# A nanobody against a bacterial GP-PDE domain

The starting design was a nanobody modelled against a bacterial GP-PDE domain-containing protein. No binder here was made or assayed, so all structures and binding effects are predictions.

Target sequence: MHVHVEIKGQSSQLSHQTADLIRKHGMVGEATITSFQIARLQETRANAPELTTGWLVADVTDAVIAQARSLGLSQICPRANRITSELVRRLRAAGFVVRAWGVASEDLMRQVVQSGADGMTVNFPDKLIAYLATSTASRG

Starting nanobody: QVQLVESGGGLVQAGGSLRLSCAASGSISDYELVGWYRQAPGKQRELVAAIDIFDEIDYADSVKGRFTLSRDNAKNTVYLQMNSLKPEDTAVYYCNVNGGSSYWGQGTQVTVSS

Numbering runs sequentially along each chain, without an antibody numbering scheme.

In CDR1, Asp30 rested against the target's Lys8, and Leu33 against its Gly102 and Ala104. Glu32 lay on target Phe36 and Trp101, near the like-charged Glu6. From CDR2, Ile53 and Phe54 shared that aromatic patch, while Asp52, Glu56 and Asp58 formed salt bridges with target Arg79 or Arg82. CDR3 hydrogen-bonded to target Lys8 and Asn123, and the framework reached target Ala104, Ser105, Asn123 and Lys127.

Each candidate was compared with the parent sequence, meaning the best design up to that point.

## The CDR loops around the target's Trp101 to Ala104

The first candidate combined Leu33Asp, Asp52Asn and Ile53Leu, and it underperformed badly in silico. The model could not place it reliably, so its contacts were unknown. Plausibly, a charge at 33 suited the small, uncharged target residues Gly102 and Ala104 poorly, while neutral Asn52 could not keep the salt bridge to target Arg79. No single edit could be blamed.

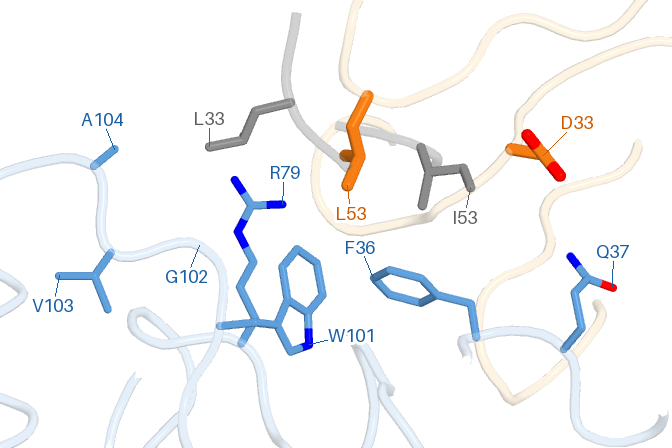
Ile53Leu and Leu33Asp, with old side chains in gray, new ones in orange and target residues, including Phe36, Trp101 and Ala104, in blue. Each close-up shows one of several predicted models, with close polar atoms joined by dashes; only those that persist from model to model count as bonds in the text.

With Glu32Tyr, Glu56Asp and Asn98Ala, predicted binding was much weaker, and no dependable complex emerged. Tyrosine put a bulky ring where Glu32 had met target Phe36 and Trp101, and the shorter Asp56 may have struggled to reach target Arg82. CDR3's Asn98 had only grazed target Thr121 to Asn123.

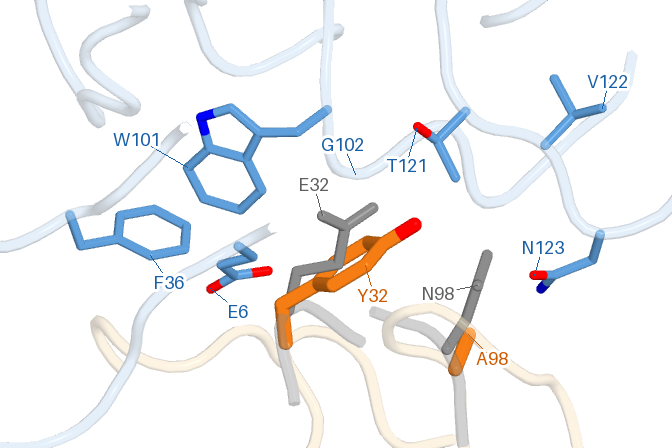
Glu32Tyr and Asn98Ala with target Glu6, Phe36, Trp101 and Thr121 to Asn123.

Leu33Phe, made alone, outperformed the parent sequence in silico. The phenylalanine kept leucine's contacts with target Gly102 and Ala104 and added Val103, while the binder's Tyr31 came to rest on target Lys8. A glycine leaves the backbone exposed, and the larger nonpolar side chain probably covered this stretch more fully. The edit was carried forward.

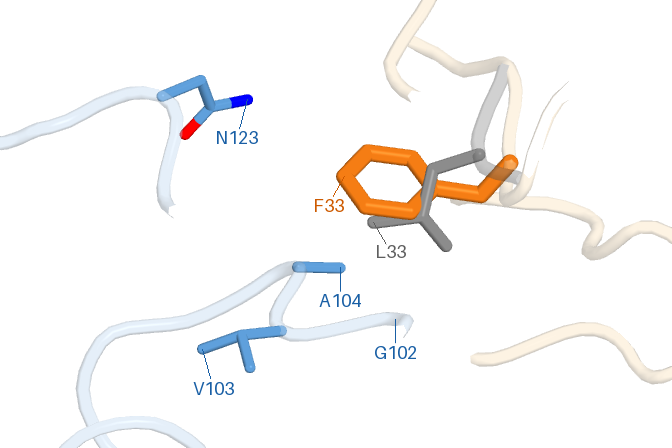
Leu33Phe beside target Gly102, Val103 and Ala104.

Ala50Trp, Asp52Trp and Asn96Ser together made the next candidate far less likely to bind, by the model. Its position on the target was uncertain. In CDR2, Ala50 had just brushed target Ala104 and Asp52 had paired with target Arg79, so two tryptophans may have crowded the site while removing a charge pair. Serine may also have been too short for Asn96's hydrogen bond to target Asn123.

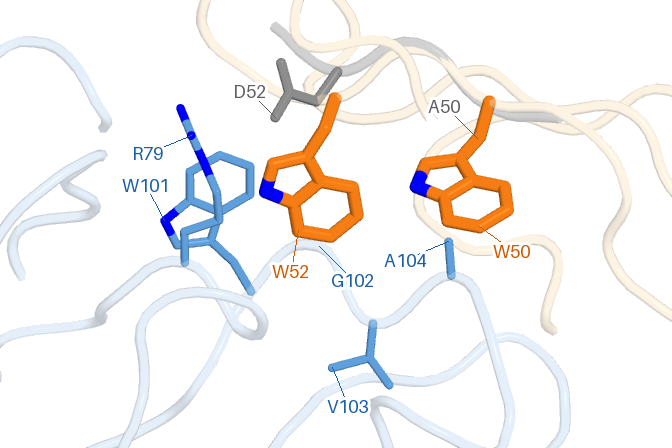
Asp52Trp and Ala50Trp laid onto the parent's pose, near target Arg79, Trp101 and Ala104.

The predicted effect of Asp30Ile, Phe33Met and Phe54Asn was strongly negative, with no trustworthy binding geometry. Two rings were lost at once: Phe33 from target Gly102 to Ala104, and Phe54 from target Phe36, Ala58 and Trp101. Flexible methionine and small, polar asparagine may have covered these surfaces poorly. Ile30 also removed a negative charge beside target Lys8.

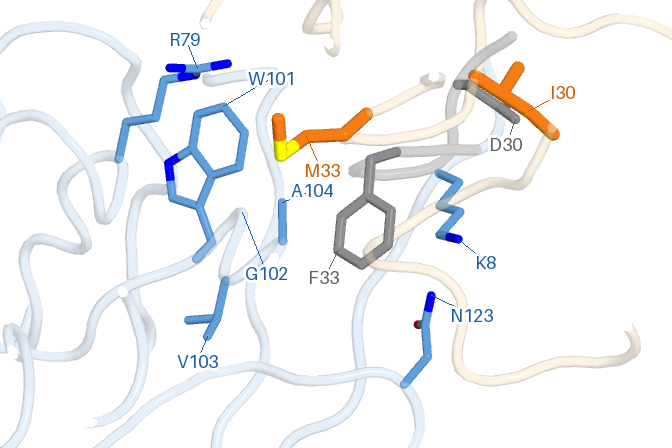
Phe33Met and Asp30Ile with target Lys8 and Gly102 to Ala104.

Tyr31His, Phe54Tyr and Gly99Met were predicted to diminish binding sharply. The model settled on no convincing arrangement. Tyr31 had leaned on target Lys8, and CDR3's Gly99 had bonded to the same lysine through its backbone. Glycine permits conformations that methionine resists, which offered one explanation, and the added hydroxyl at 54 offered another.

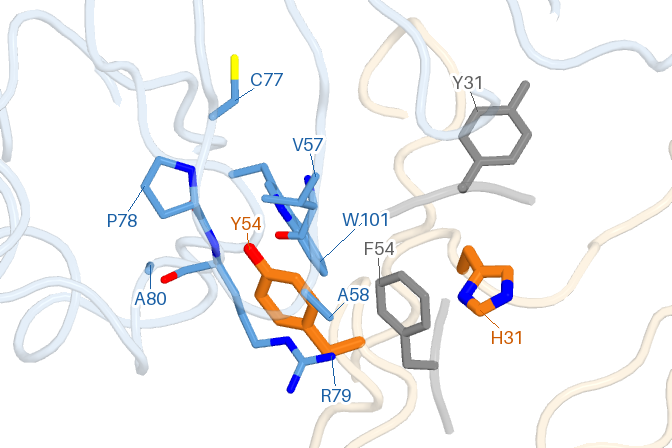
Phe54Tyr and Tyr31His laid onto the parent's pose, with target Ala58, Arg79 and Trp101.

For Phe33Ile with Ile53Tyr, predicted binding was stronger. Both positions kept their target partners: Gly102 to Ala104 for Ile33, and Phe36 and Trp101 for Tyr53. In CDR3, Asn96, Asn98 and Ser102 now fitted against target Asn123. A tyrosine ring may suit the aromatic patch better than isoleucine, although the edits were not separated. Both entered the parent sequence.

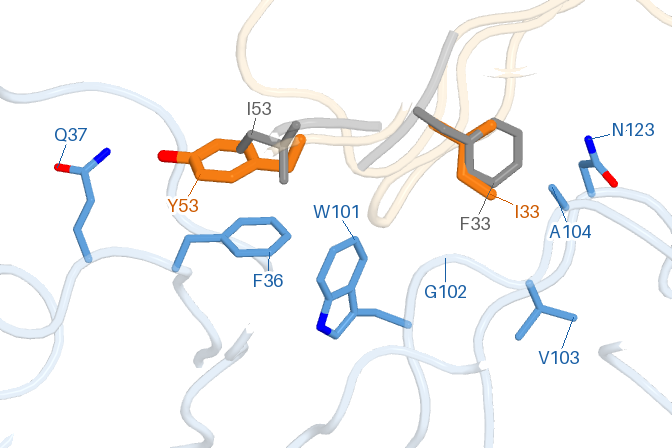
Phe33Ile and Ile53Tyr with target Phe36, Trp101 and Gly102 to Ala104.

## The target's Lys8, aromatic patch and arginines

A candidate carrying Asp30Gln, Tyr31Trp and Glu32Leu fell far below the parent sequence in silico and could not be docked with confidence. The first two edits changed the residues touching target Lys8. Leucine removed the like-charge pairing with target Glu6, which might have seemed helpful. In this parent, however, Glu32 also hydrogen-bonded to the backbone of target Gly102, something a leucine side chain cannot do.

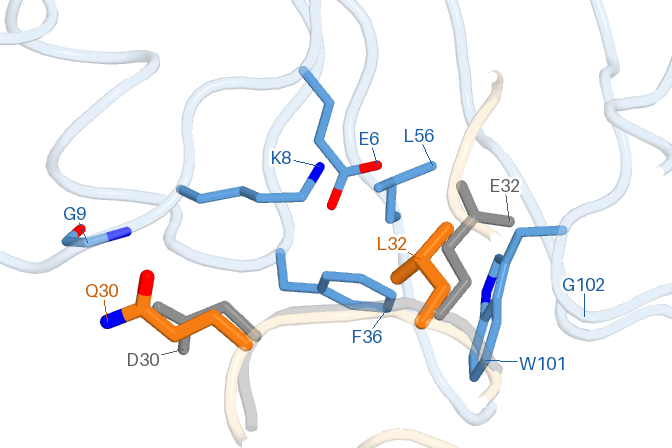
Glu32Leu and Asp30Gln laid onto the parent's pose, near target Glu6, Lys8 and Gly102.

Phe54Tyr on its own had a large negative predicted effect. The ring stayed against target Phe36, Ala58 and Trp101 but no longer touched Arg79. Farther away, the binder lost Tyr31's contact with target Lys8, Gln44's with Lys127, and Tyr37's hydrogen bond to Asn123. This suggested that the site accommodated a hydroxyl poorly and that the whole binder shifted in response.

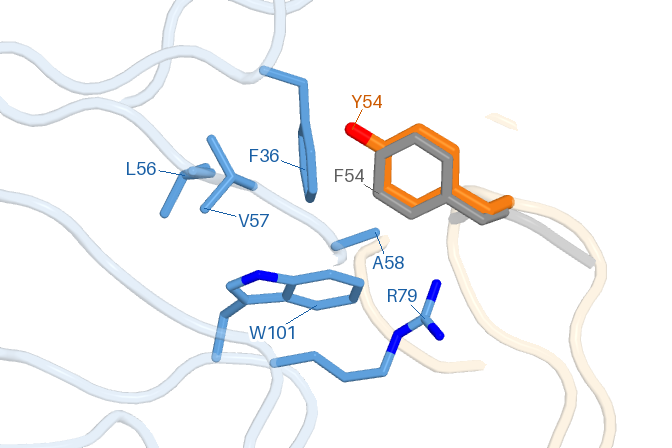
Phe54Tyr among target Phe36, Ala58, Arg79 and Trp101.

Glu32Tyr and Glu56Asp, now without an edit at 98, again made binding much less likely by the model. No reliable complex was found. Glu56 had been bridging to both target Arg79 and Arg82, and aspartate offered the same charge with less reach. That shortening, the loss of Glu32's hydrogen bond, or both could have been responsible.

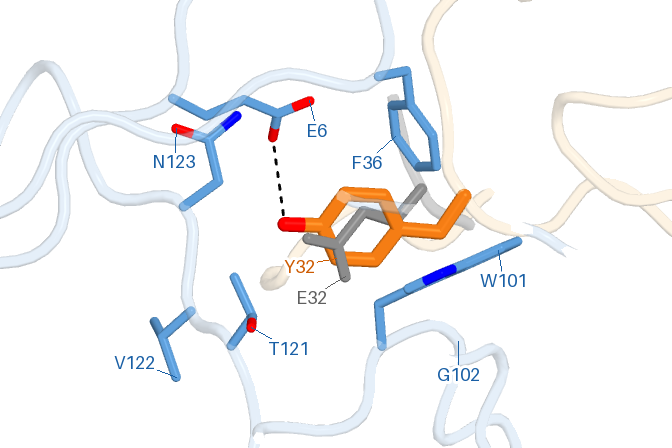
Glu32Tyr near target Glu6, Phe36, Trp101 and Gly102.

Predicted binding dropped steeply with Asp30Ser, Tyr53Ile and Asn96Leu, and the binder's placement was left unresolved. The edits removed an acid beside target Lys8, a ring from the aromatic patch and an amide bonded to target Asn123. Leucine resembles asparagine in size, but its side chain could not have supplied that hydrogen bond.

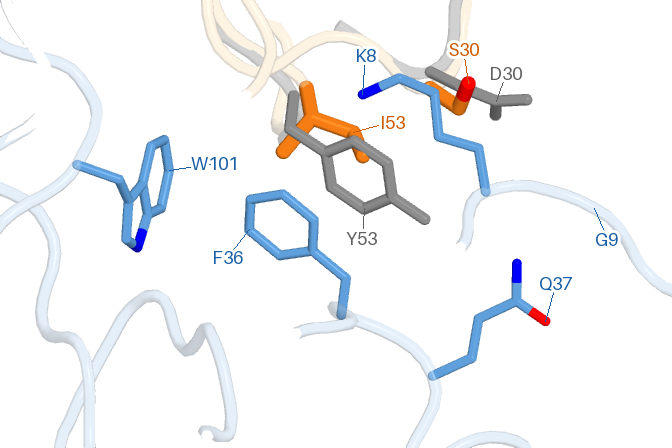
Asp30Ser and Tyr53Ile with target Lys8, Phe36 and Trp101.

The single edit Glu32Ser was predicted to diminish binding greatly. It too gave no credible pose, showing that a change here was enough to unsettle the modelled complex. Serine was probably too short both to lie along target Phe36 and Trp101 and to reach the Gly102 backbone. Glutamate's length and polar tip apparently outweighed any repulsion from target Glu6, a reading consistent with the tyrosine and leucine candidates.

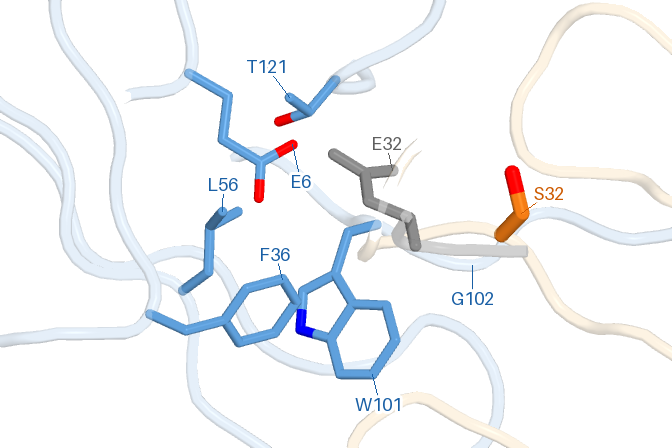
Glu32Ser with target Glu6, Phe36, Trp101 and Gly102.

## CDR3 and CDR2 from the target's Asn123 to Phe36

Asp30Val, Asn98Leu and Gly100Tyr gave a candidate that underperformed by a wide margin in silico. Val30 scarcely met target Lys8, and Leu98 lay against target Gly102 and Ala104 instead of Asn123. Tyr100 found no stable partner, where glycine had skimmed target Glu6 and Thr121. Asp58 gained a salt bridge to target Arg79, but the framework lost Tyr37's hydrogen bond to Asn123 and the contacts of Gln44 and Arg45 with Lys127. The binder seemed to have moved at the expense of its framework support.

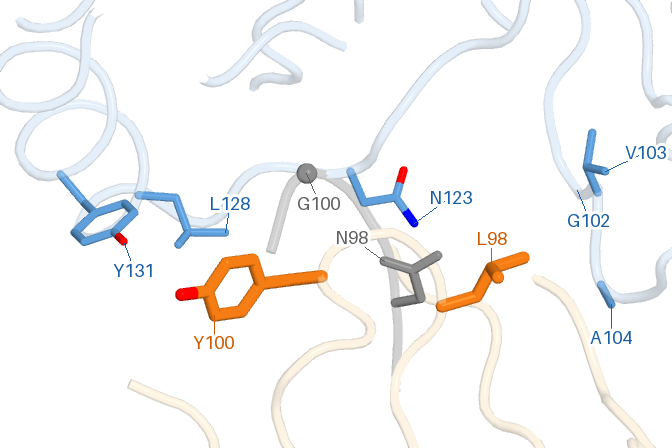
Asn98Leu and Gly100Tyr, with the old binder laid onto the new pose, near target Gly102, Ala104 and Asn123.

Combining Phe54Tyr, Gly99Ala and Ser102Thr left predicted binding far weaker, with no well-defined complex. The two CDR3 edits each added a methyl group, one where the binder's backbone bonded to target Lys8 and one against target Asn123. Since Phe54Tyr had been very unfavorable alone, this result said little about them.

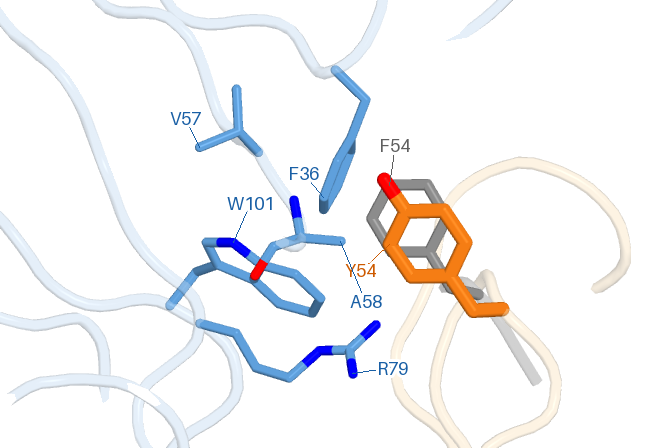
Phe54Tyr laid onto the parent's pose, beside target Phe36, Ala58, Arg79 and Trp101.

The pair Asp52Ile and Tyr53Pro had a severely negative predicted effect, and the model could not seat the binder securely. Isoleucine could not replace the salt bridge to target Arg79. Proline took the aromatic ring away from target Phe36 and Trp101, and its rigid backbone may have reshaped CDR2.

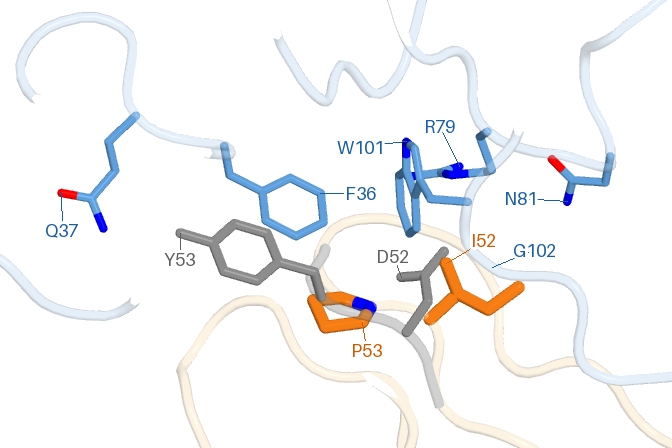
Tyr53Pro and Asp52Ile laid onto the parent's pose, near target Phe36, Arg79 and Trp101.

With Tyr53Ile and Asn98His, the candidate was much less likely to bind, by the model. Yet Ile53 still touched target Phe36 and Trp101, and His98 spread across target Thr121 to Asn123, hydrogen-bonding to the Thr121 backbone. Asp30 even gained a backbone hydrogen bond to target Lys8. These contacts did not explain the decline, though losing the ring at 53 may have contributed.

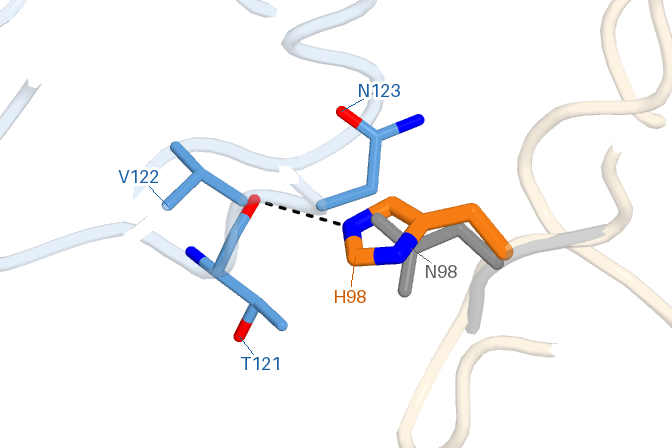
Asn98His against target Thr121, Val122 and Asn123.

Ile33Phe, Asp58Glu and Asn98Phe together were predicted to boost binding. Phe33 covered the same target stretch as isoleucine, Gly102 to Ala104. Where Asp58 had only skirted target Leu108, the longer Glu58 lay against it and hydrogen-bonded to target Ser105. Phe98 extended from target Asn123 onto Thr121 and Val122. Asp30 gained a backbone hydrogen bond to target Lys8, while Asn96 and Ser102 lost their packing against Asn123, though Asn96 kept its hydrogen bond. Broader coverage may explain the gain, which could not be assigned to one edit. All three were kept.

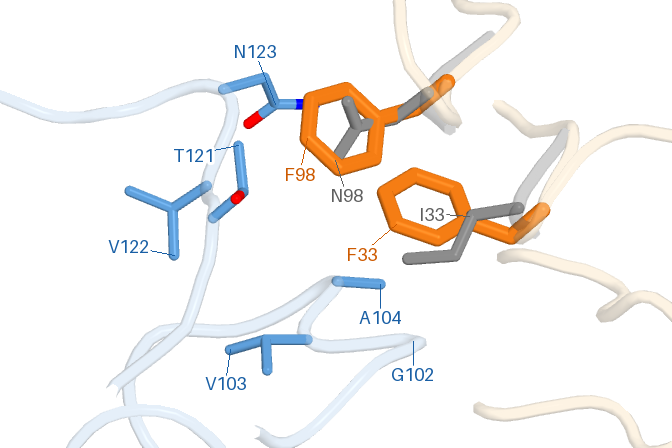
Ile33Phe and Asn98Phe with target Gly102 to Ala104 and Thr121 to Asn123.

## The interface as a whole

That candidate was the best overall, differing from the start by Leu33Phe, Ile53Tyr, Asp58Glu and Asn98Phe. Its interface was modelled with confidence, and it far outperformed the starting design in silico.

Final nanobody: QVQLVESGGGLVQAGGSLRLSCAASGSISDYEFVGWYRQAPGKQRELVAAIDYFDEIEYADSVKGRFTLSRDNAKNTVYLQMNSLKPEDTAVYYCNVFGGSSYWGQGTQVTVSS

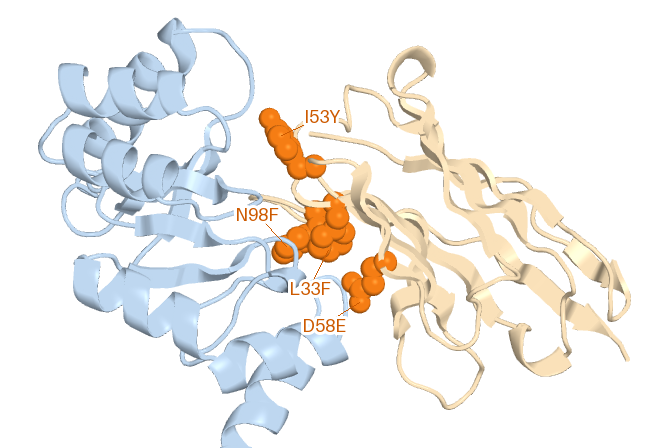
The final complex, with the target in pale blue, the binder in pale orange and side chains that differ from the start as orange spheres.

The predictions favored a sizeable nonpolar side chain at binder position 33, over target Gly102 to Ala104. Phenylalanine beat leucine directly, and isoleucine also served. Against target Phe36 and Trp101, they favored Tyr53, an unhydroxylated Phe54, and Glu32 with its reach to the Gly102 backbone. Phe98 over target Thr121 to Asn123 and Glu58 beside Ser105 and Leu108 were supported only in combination.

Around these, the predictions favored keeping acidic Asp52 and Glu56 facing the target's arginines, Asn96 and Tyr37 hydrogen-bonding to its Asn123, Asp30, Tyr31 and Gly99 at its Lys8, and the framework against its Lys127. The clearest edits to avoid were Phe54Tyr and Glu32Ser, each very unfavorable alone. Removing the CDR2 charges, crowding positions 50 and 52, or replacing the CDR3 glycines also appeared unfavorable, though only alongside other edits.